The starting design is an 86-residue minibinder aimed at HsaB, the reductase subunit of a flavin-dependent monooxygenase from Pseudomonadota.

Target: MHHDFDRQALKKAFGGFPSGVTVVTTCRGETPVGFTVSSFTSVSLTPPLLLFCIDKGSDNIDTYRDADHFAVNVLAHDHANLSNRFATDMENRFDGVDWEMSALGNPLISGAVSQFDCTTHDIVDAGDHLIIIGLVVALDSNDTTSLGYYRGRYLELNA

Starting design: SEEIEELKKVAEDLLEENKDLLSEADLKNLQDFHNGLIKKHEKANAPDDKTSIHGPDFSDVELVKEIMRNMVEEVLEKARAKAAAQ

Predicted starting complex, target first:
């Protein structure tokens, strides 16, 4: 079936919804893995659940599909370069990044507004993406202002 | 393509302009970052575009140049701060 819009029109329409920015981290063995995600959503308070979406064509798809745990790092207003780093095709994404290992074995990005340490709760096959739902088992947060994203551009959220 | 060669030149010029102000490690990291951006730009312009729904529009050559410059400036700022602390 052919619809009346193309892929670019759909992406433009999706971009009309402003978002925050996260870096979702895990490990393959002892090797840290991370990628930038704007598709974060809080899901539930009881139990404490969140989600993110990952493209099935992502270089790291199998790592995230198979991971038993991951962390979500909500980026601060001055993290635009960090966001771009974790969105770029390079092997050494973590070089020069200030991070610490969580109790579950997930990299936690220093200075993030919020860090959520999660076990994988469920995975939903959703077209060309997976929806990965996490159970939050530990968290940390601060009062730093967040990095925003709108129509392909970063913005500082001033509340 | 013409945009790929343009990005390569911008990346080379940025590193050459700042080579005396940055450590070898910083230059290597920036080079790897710039090469990754060029790769992402190339993928974004491929017929089967695999770029993120919500990420930066890596097909926009002017946006990619801005990202390159911003990362260099951040690394320079950190290098200046480290030097001043000594």
């Amino acid at each position: 079936m052919h619809h009346d819009f193309d892929r670019q029109a759909l992406k433009k329409a999706f971009g009309g919804f402003p978002s925050g920015v996260t870096v979702v981290t895990t490990c393959r063995g002892e090797t840290p893995v991370g990628f930038t995600v704007s598709s974060f959503t809080s899901v539930s308070l009881t139990p404490p659940l969140l989600l993110f979406c990952i493209d099935k064509g992502s270089d790291n798809i199998d790592t995230y599909r198979d991971a038993d745990h991951f962390a979500v790092n909500v980026l601060a207003h001055d993290h635009a370069n960090l966001s771009n780093r974790f969105a770029t095709d390079m092997e050494n994404r973590f070089d020069g990044v200030d991070w610490e290992m969580s109790a579950l074995g997930n990299p936690l990005i220093s200075g993030a507004v919020s860090q959520f340490d999660c076990t994988t709760h469920d995975i939903v096959d959703a077209g060309d993406h997976l929806i990965i739902i996490g159970l939050v088992v530990a968290l940390d947060s601060n009062d730093t202002t967040s990095l925003g994203y709108y129509r392909g551009r970063y913005l500082e959220l001033n509340a | 393509s013409e945009e790929i060669e343009e990005l390569k030149k911008v990346a080379e010029d940025l590193l050459e302009e700042n080579k005396d102000l940055l450590s070898e490690a910083d230059l290597k990291n920036l080079q790897d970052f710039h090469n990754g951006l060029i790769k992402k730009h190339e993928k974004a312009n491929a017929p089967d575009d695999k770029t993120s729904i919500h990420g930066p529009d890596f097909s926009d050559v002017e946006l990619v140049k801005e990202i390159m410059r911003n990362m260099v400036e951040e690394v320079l700022e950190k290098a200046r701060a480290k030097a001043a602390a000594q």

Every structure and binding change here is computed, not measured.

The binder's second helix lays Phe33 against target Asn84, Arg85, Thr88 and Met90, while its Lys40 and Lys43 pair with target Asp89. In the following loop, binder Asp49 forms salt bridges with target Arg7 and Lys11, and Ile53, His54 and Pro56 rest on the target's surface. The third helix meets target Asn81 and Asn84. Each round mutates the parent, meaning the best design so far.

Q: What is the predicted binding consequence of Asp49 to Ser with Glu74 to Asp?

A: Reduced binding. Binder Ser49 gives up the salt bridges to target Arg7 and Lys11, and the shorter Asp74 loses the hydrogen bond to target Asn81. Either loss could contribute, and the starting design remains the parent.

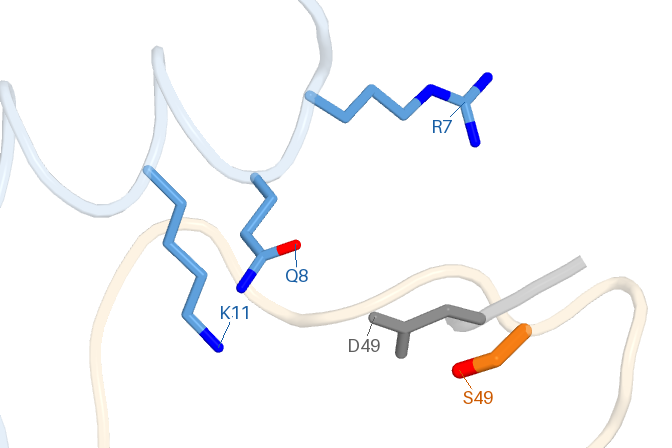
Asp49 to Ser near target Arg7 and Lys11, with the old side chain gray, the new one orange and target residues blue. Dashes in these pictures mark polar contacts in a single prediction; the text counts only contacts that most of the models share.

Q: If Asn29 to Asp and Ser52 to Asp go into the binder, is the modelled complex more or less stable?

A: About equally stable, so neither is kept. Binder Asp29 turns a hydrogen bond with target Arg85 into a salt bridge, but sits near target Asp95, while binder Asp52 approaches target Asp55. Attraction and repulsion may cancel.

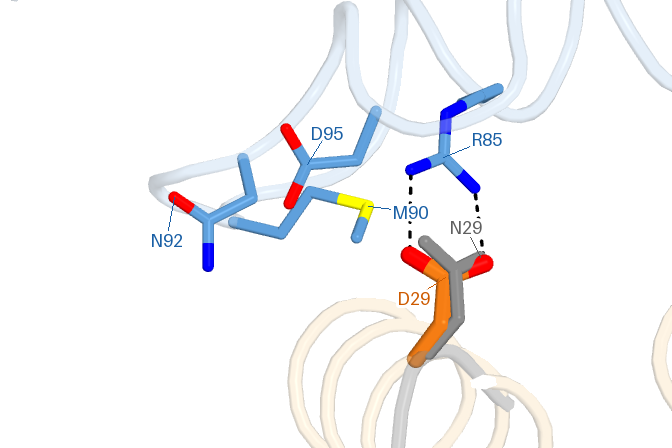
Asn29 to Asp, with target Arg85 and Asp95.

Q: Is predicted binding enhanced by His54 to Tyr with Met71 to Thr?

A: No, it is diminished, and the parent stays. Binder Tyr54 touches target Ser38 as well as Ser39, and Thr71 replaces packing against target Asn81 with a hydrogen bond. Binder Thr51 also loses its hydrogen bond to target Lys11. Neither mutation can be singled out.

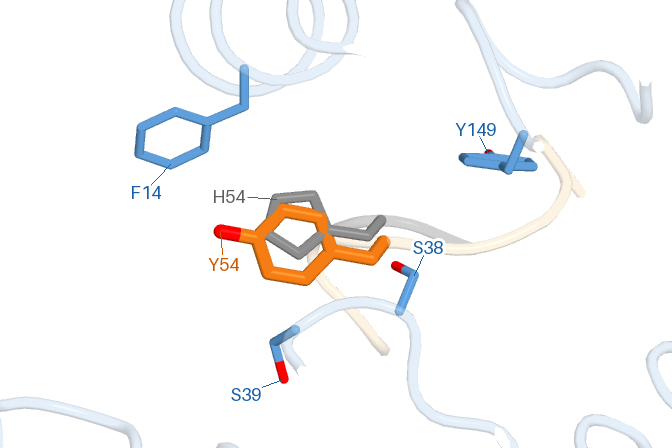
His54 to Tyr, with target Ser38 and Ser39.

Q: True or false: Lys50 to Arg with His54 to Lys changes computed binding very little.

A: True, and the parent is unchanged. Binder position 50 only grazes the target with either side chain. Lys54 trades contact with target Ser39 for Ser38 and a hydrogen bond to the target's Phe17 backbone, apparently an even exchange.

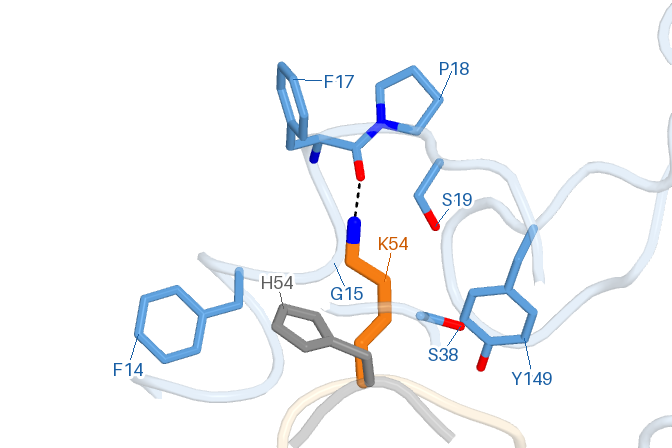
His54 to Lys, with target Phe17 and Ser38.

Q: Do Pro56 to Phe and Asn70 to Tyr undermine the parent's predicted binding?

A: Yes, severely, and both are dropped. In the parent, Pro56 nestles against target Tyr149 and Tyr154, and the Asn70 backbone bonds to target Asn81. The variant cannot be placed reliably, so crowding by the new rings, or a loop loosened without proline, is only a guess.

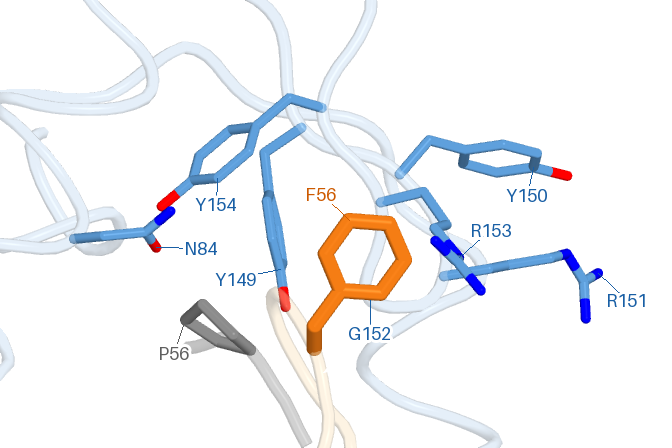
Pro56 to Phe laid onto the parent's pose, with target Tyr149 and Tyr154.

Q: True or false: with Asn29 to Asp and Leu63 to Val, the binder is expected to hold less tightly.

A: False; predicted binding is roughly equal, so the parent stands. Binder Asp29 again pairs with target Arg85, while Val63 withdraws from target Gly152 and Arg153, which leucine only brushes. A new salt bridge does not guarantee a gain.

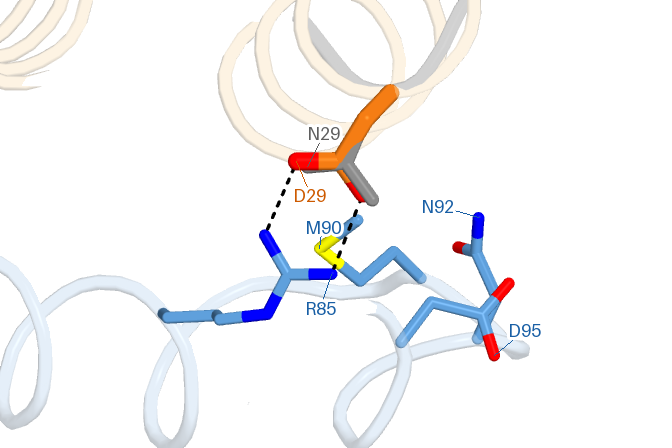
Asn29 to Asp, with target Arg85, Asn92 and Asp95.

Q: What happens to modelled binding with Lys39 to Gln, Lys40 to Glu, Phe58 to Val and Ile67 to Val?

A: It falls sharply, and none is kept. Binder positions 39 and 40 lose most of their hold on target Asp89, and Val58 no longer reaches target Ala87, though Val67 still meets target Asn84. Other second-helix contacts vanish too, suggesting that this whole patch loosens.

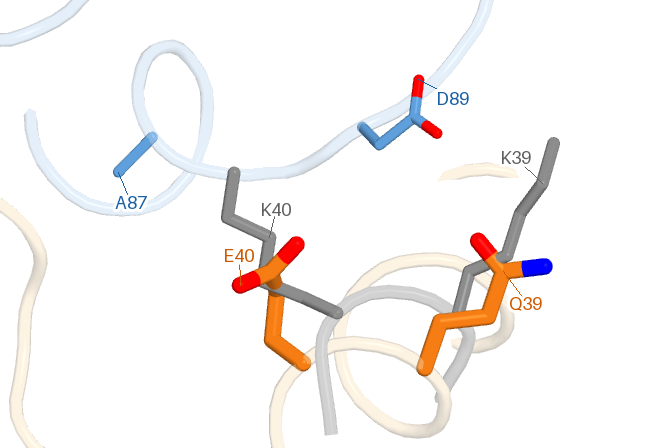
Lys40 to Glu and Lys39 to Gln, with target Ala87 and Asp89.

Q: With His54 to Tyr, Leu63 to Phe, Glu66 to Asp and Glu74 to Gly, is the predicted complex more or less stable?

A: About equally stable, leaving the parent in place. Binder Tyr54 stays against target Ser39, Asp66 makes no lasting contact, and Gly74 loses the hydrogen bond to target Asn81. Target Arg153 gains packing from binder Phe63 and a salt bridge from binder Asp60, which may compensate.

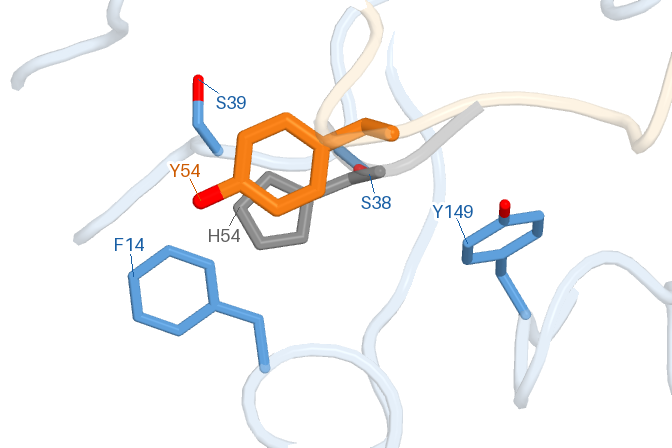
His54 to Tyr, with target Phe14, Ser39 and Tyr149.

Q: Do Phe33 to His and Gly36 to Asp enhance computed binding?

A: No, they greatly diminish it and are discarded. No dependable bound arrangement emerges. Histidine may be too polar to replace binder Phe33 against target Arg85 and Met90, and Asp36 would put an acid beside target Asp89.

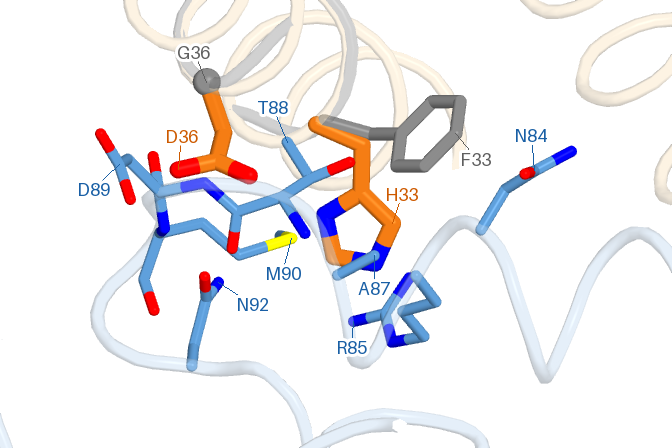
Phe33 to His and Gly36 to Asp laid onto the parent's pose, with target Arg85, Thr88, Asp89 and Met90.

Q: True or false: Asn29 to Arg with Gly36 to Tyr makes little difference to predicted binding.

A: False; it deteriorates badly, and the parent stays. The variant's placement is uncertain, but the parent suggests two hazards. Binder Arg29 would face the like charge of target Arg85, and Tyr36 would need room where glycine lies close to target Thr88 and Asp89.

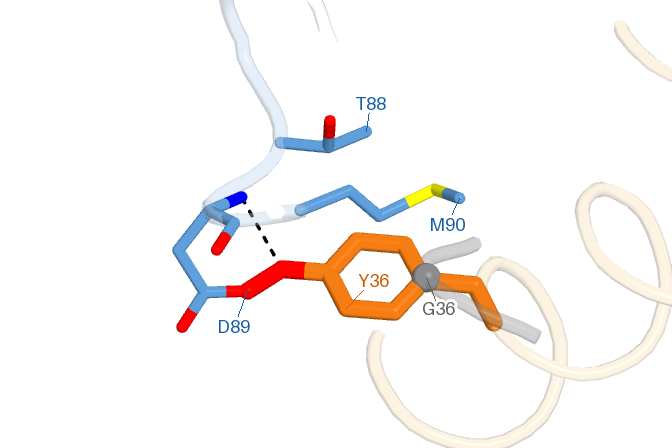
Gly36 to Tyr, with target Thr88, Asp89 and Met90.

Q: Do Asp49 to Tyr, Gly55 to Tyr, Leu63 to Glu and Met71 to Ser undermine the parent's modelled binding?

A: No, the variant keeps pace, though it is not adopted. Binder Tyr49 loses the salt bridges, Tyr55 swaps a backbone bond to target Tyr149 for contact with target Thr36, and Glu63 and Ser71 touch little or nothing. New hydrogen bonds from the second helix's backbone to target Thr88 may offset the losses.

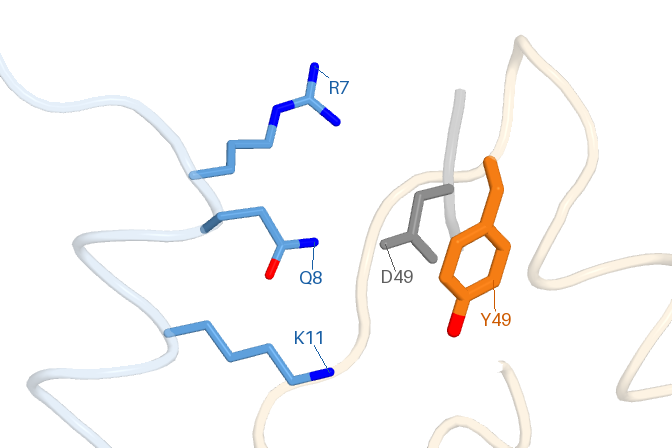
Asp49 to Tyr, with target Arg7 and Lys11.

Q: True or false: Glu66 to Tyr with Glu74 to Gln is predicted to bind less tightly than the parent.

A: True, far less tightly, so both are rejected. The parent's Glu66 skims target Arg153, and its Glu74 bonds to target Asn81. Both positions have tolerated other mutations, and without a trustworthy structure the contacts do not explain this drop.

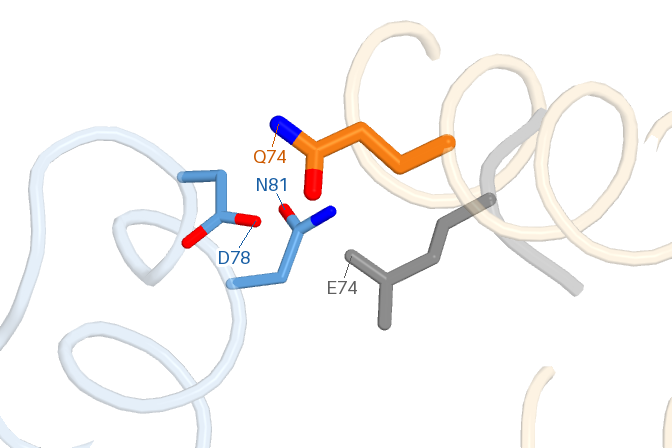
Glu74 to Gln, with target Asp78 and Asn81.

Q: How does computed binding respond to Leu37 to His, Lys40 to Pro, Glu66 to Ser and Asn70 to Ser?

A: It is greatly reduced, and the parent carries on. There, Leu37 and Lys40 hold the target's Ala87 to Asp89 stretch, while the variant finds no convincing fit. Proline may disrupt the second helix, but the other three mutations could share the blame.

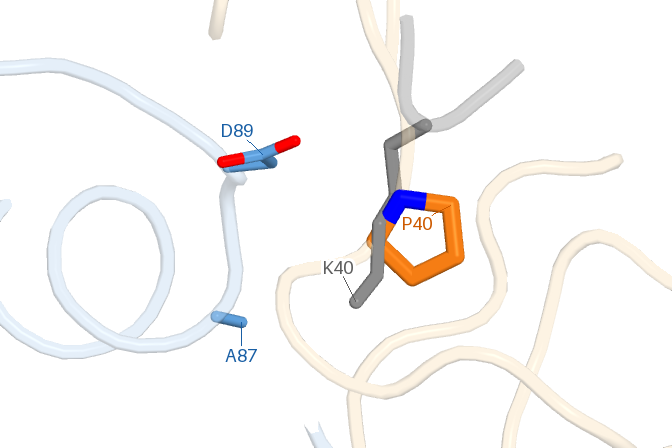
Lys40 to Pro, with target Ala87 and Asp89.

Q: If the binder takes Asn29 to Gly, Leu37 to Ile, Lys39 to Leu and Asp49 to Glu, is the modelled complex more or less stable?

A: Less stable, so none goes forward. Binder Gly29 loses the hydrogen bonds to target Arg85 and Asp95, and Ile37 eases off target Thr88, though Leu39 still meets target Asp89. Binder Glu49 keeps its charge yet loses the salt bridges, suggesting that they depend on geometry too.

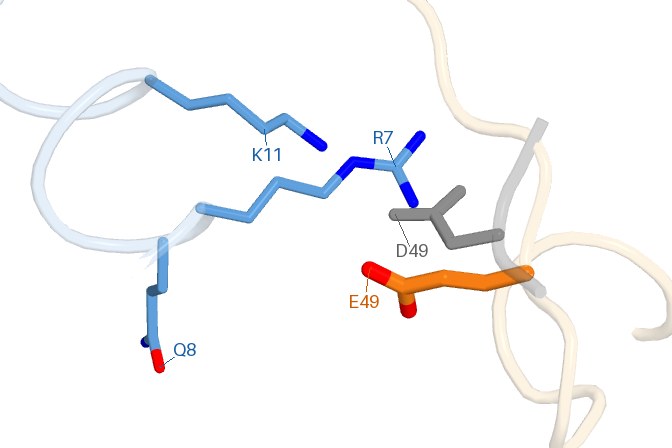
Asp49 to Glu, with target Arg7 and Lys11.

Q: Is predicted binding enhanced by Asn29 to Asp, Lys40 to Glu, His54 to Phe and Leu63 to Val?

A: Yes, and this variant becomes the parent. Binder Phe54 lies against target Ser38 and Tyr149. Glu40 gives up lysine's salt bridge but touches target Thr88 and bonds to the target's Asp89 backbone. Binder Asp29 pairs with target Arg85, and Val63 has no stable contact. Those last two mutations make little difference as a pair, which points toward Phe54, Glu40 or the combination.

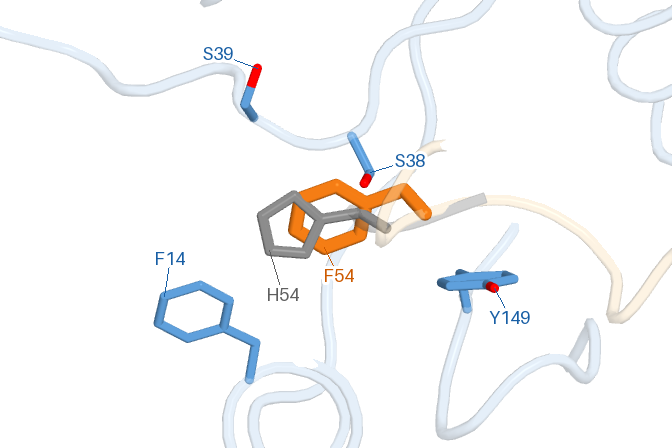
His54 to Phe, with target Ser38, Ser39 and Tyr149.

Q: True or false: against this new parent, Ser23 to Thr with Ile67 to Ala changes computed binding very little.

A: False; it improves, and both are carried forward. Binder Thr23 stays off the interface, and Ala67 sheds most of isoleucine's contact with target Asn84. Meanwhile, the backbone of binder Phe54 gains hydrogen bonds to target Ser38. A smaller residue at 67 may let the binder settle differently, though neither mutation is tested alone.

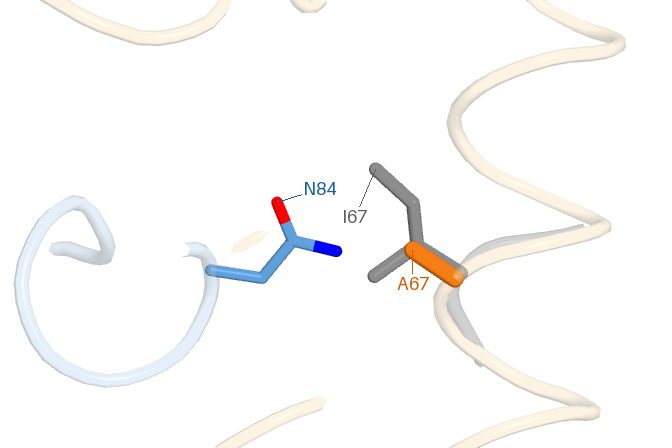
Ile67 to Ala, with target Asn84.

Q: Do Leu37 to Val, Phe54 to Trp, Phe58 to Gln and Val63 to Thr undermine what the parent is predicted to do well?

A: Yes, heavily, and none is retained. Binder Trp54 loses phenylalanine's packing against target Cys53 and His129, along with the bond to the target's Ser38 backbone. Gln58 largely lets go of target Asn84 and Ala87, and binder Lys39 and Glu40 lose contacts with target Asp89. Gains from Val37 at target Thr88 and Thr63 at target Arg153 apparently cannot compensate.

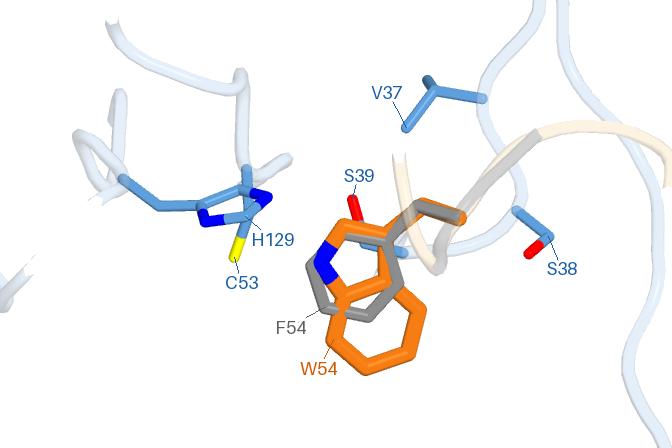
Phe54 to Trp, with target Ser38, Cys53 and His129.

The best design overall carries Ser23 to Thr, Asn29 to Asp, Lys40 to Glu, His54 to Phe, Leu63 to Val and Ile67 to Ala. It is predicted to bind far better than the start, with a confidently modelled interface.

Final design: SEEIEELKKVAEDLLEENKDLLTEADLKDLQDFHNGLIKEHEKANAPDDKTSIFGPDFSDVEVVKEAMRNMVEEVLEKARAKAAAQ

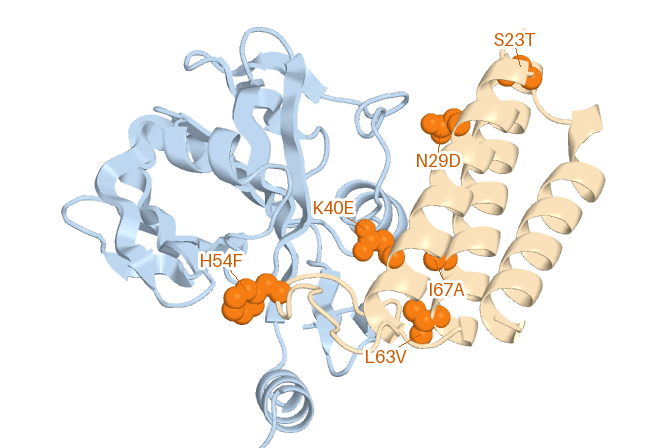
The final complex, with the target pale blue, the binder pale orange and side chains that differ from the start as orange spheres.

So what does HsaB want from a binder? On the second helix, the predictions favor Phe33 against target Asn84, Arg85, Thr88 and Met90, with Asn or Asp at 29 facing target Arg85 and Lys43 pairing with target Asp89. Binder Glu40 depends on context, appearing in both a gain and a large loss.

In the loop, they favor hydrophobic side chains: Ile53 on target Phe14, Pro56 and Phe58 around target Ala87, and Phe54 on target Ser39, Cys53 and His129, its backbone bonded to target Ser38. Binder Asp49 suits target Arg7 and Lys11, though one variant manages without it. On the third helix, Asn70, Met71 and Glu74 surround target Asn81, a small residue fits at 67, and position 63 seems permissive.

The predictions discourage bulk or charge at binder position 36, arginine at 29, proline within the second helix, polar replacements for Phe33 or Phe58, tryptophan at 54, and aromatic rings at 56, 66 or 70. Each warning comes from mutations made together, so each marks a suspect rather than a proven cause.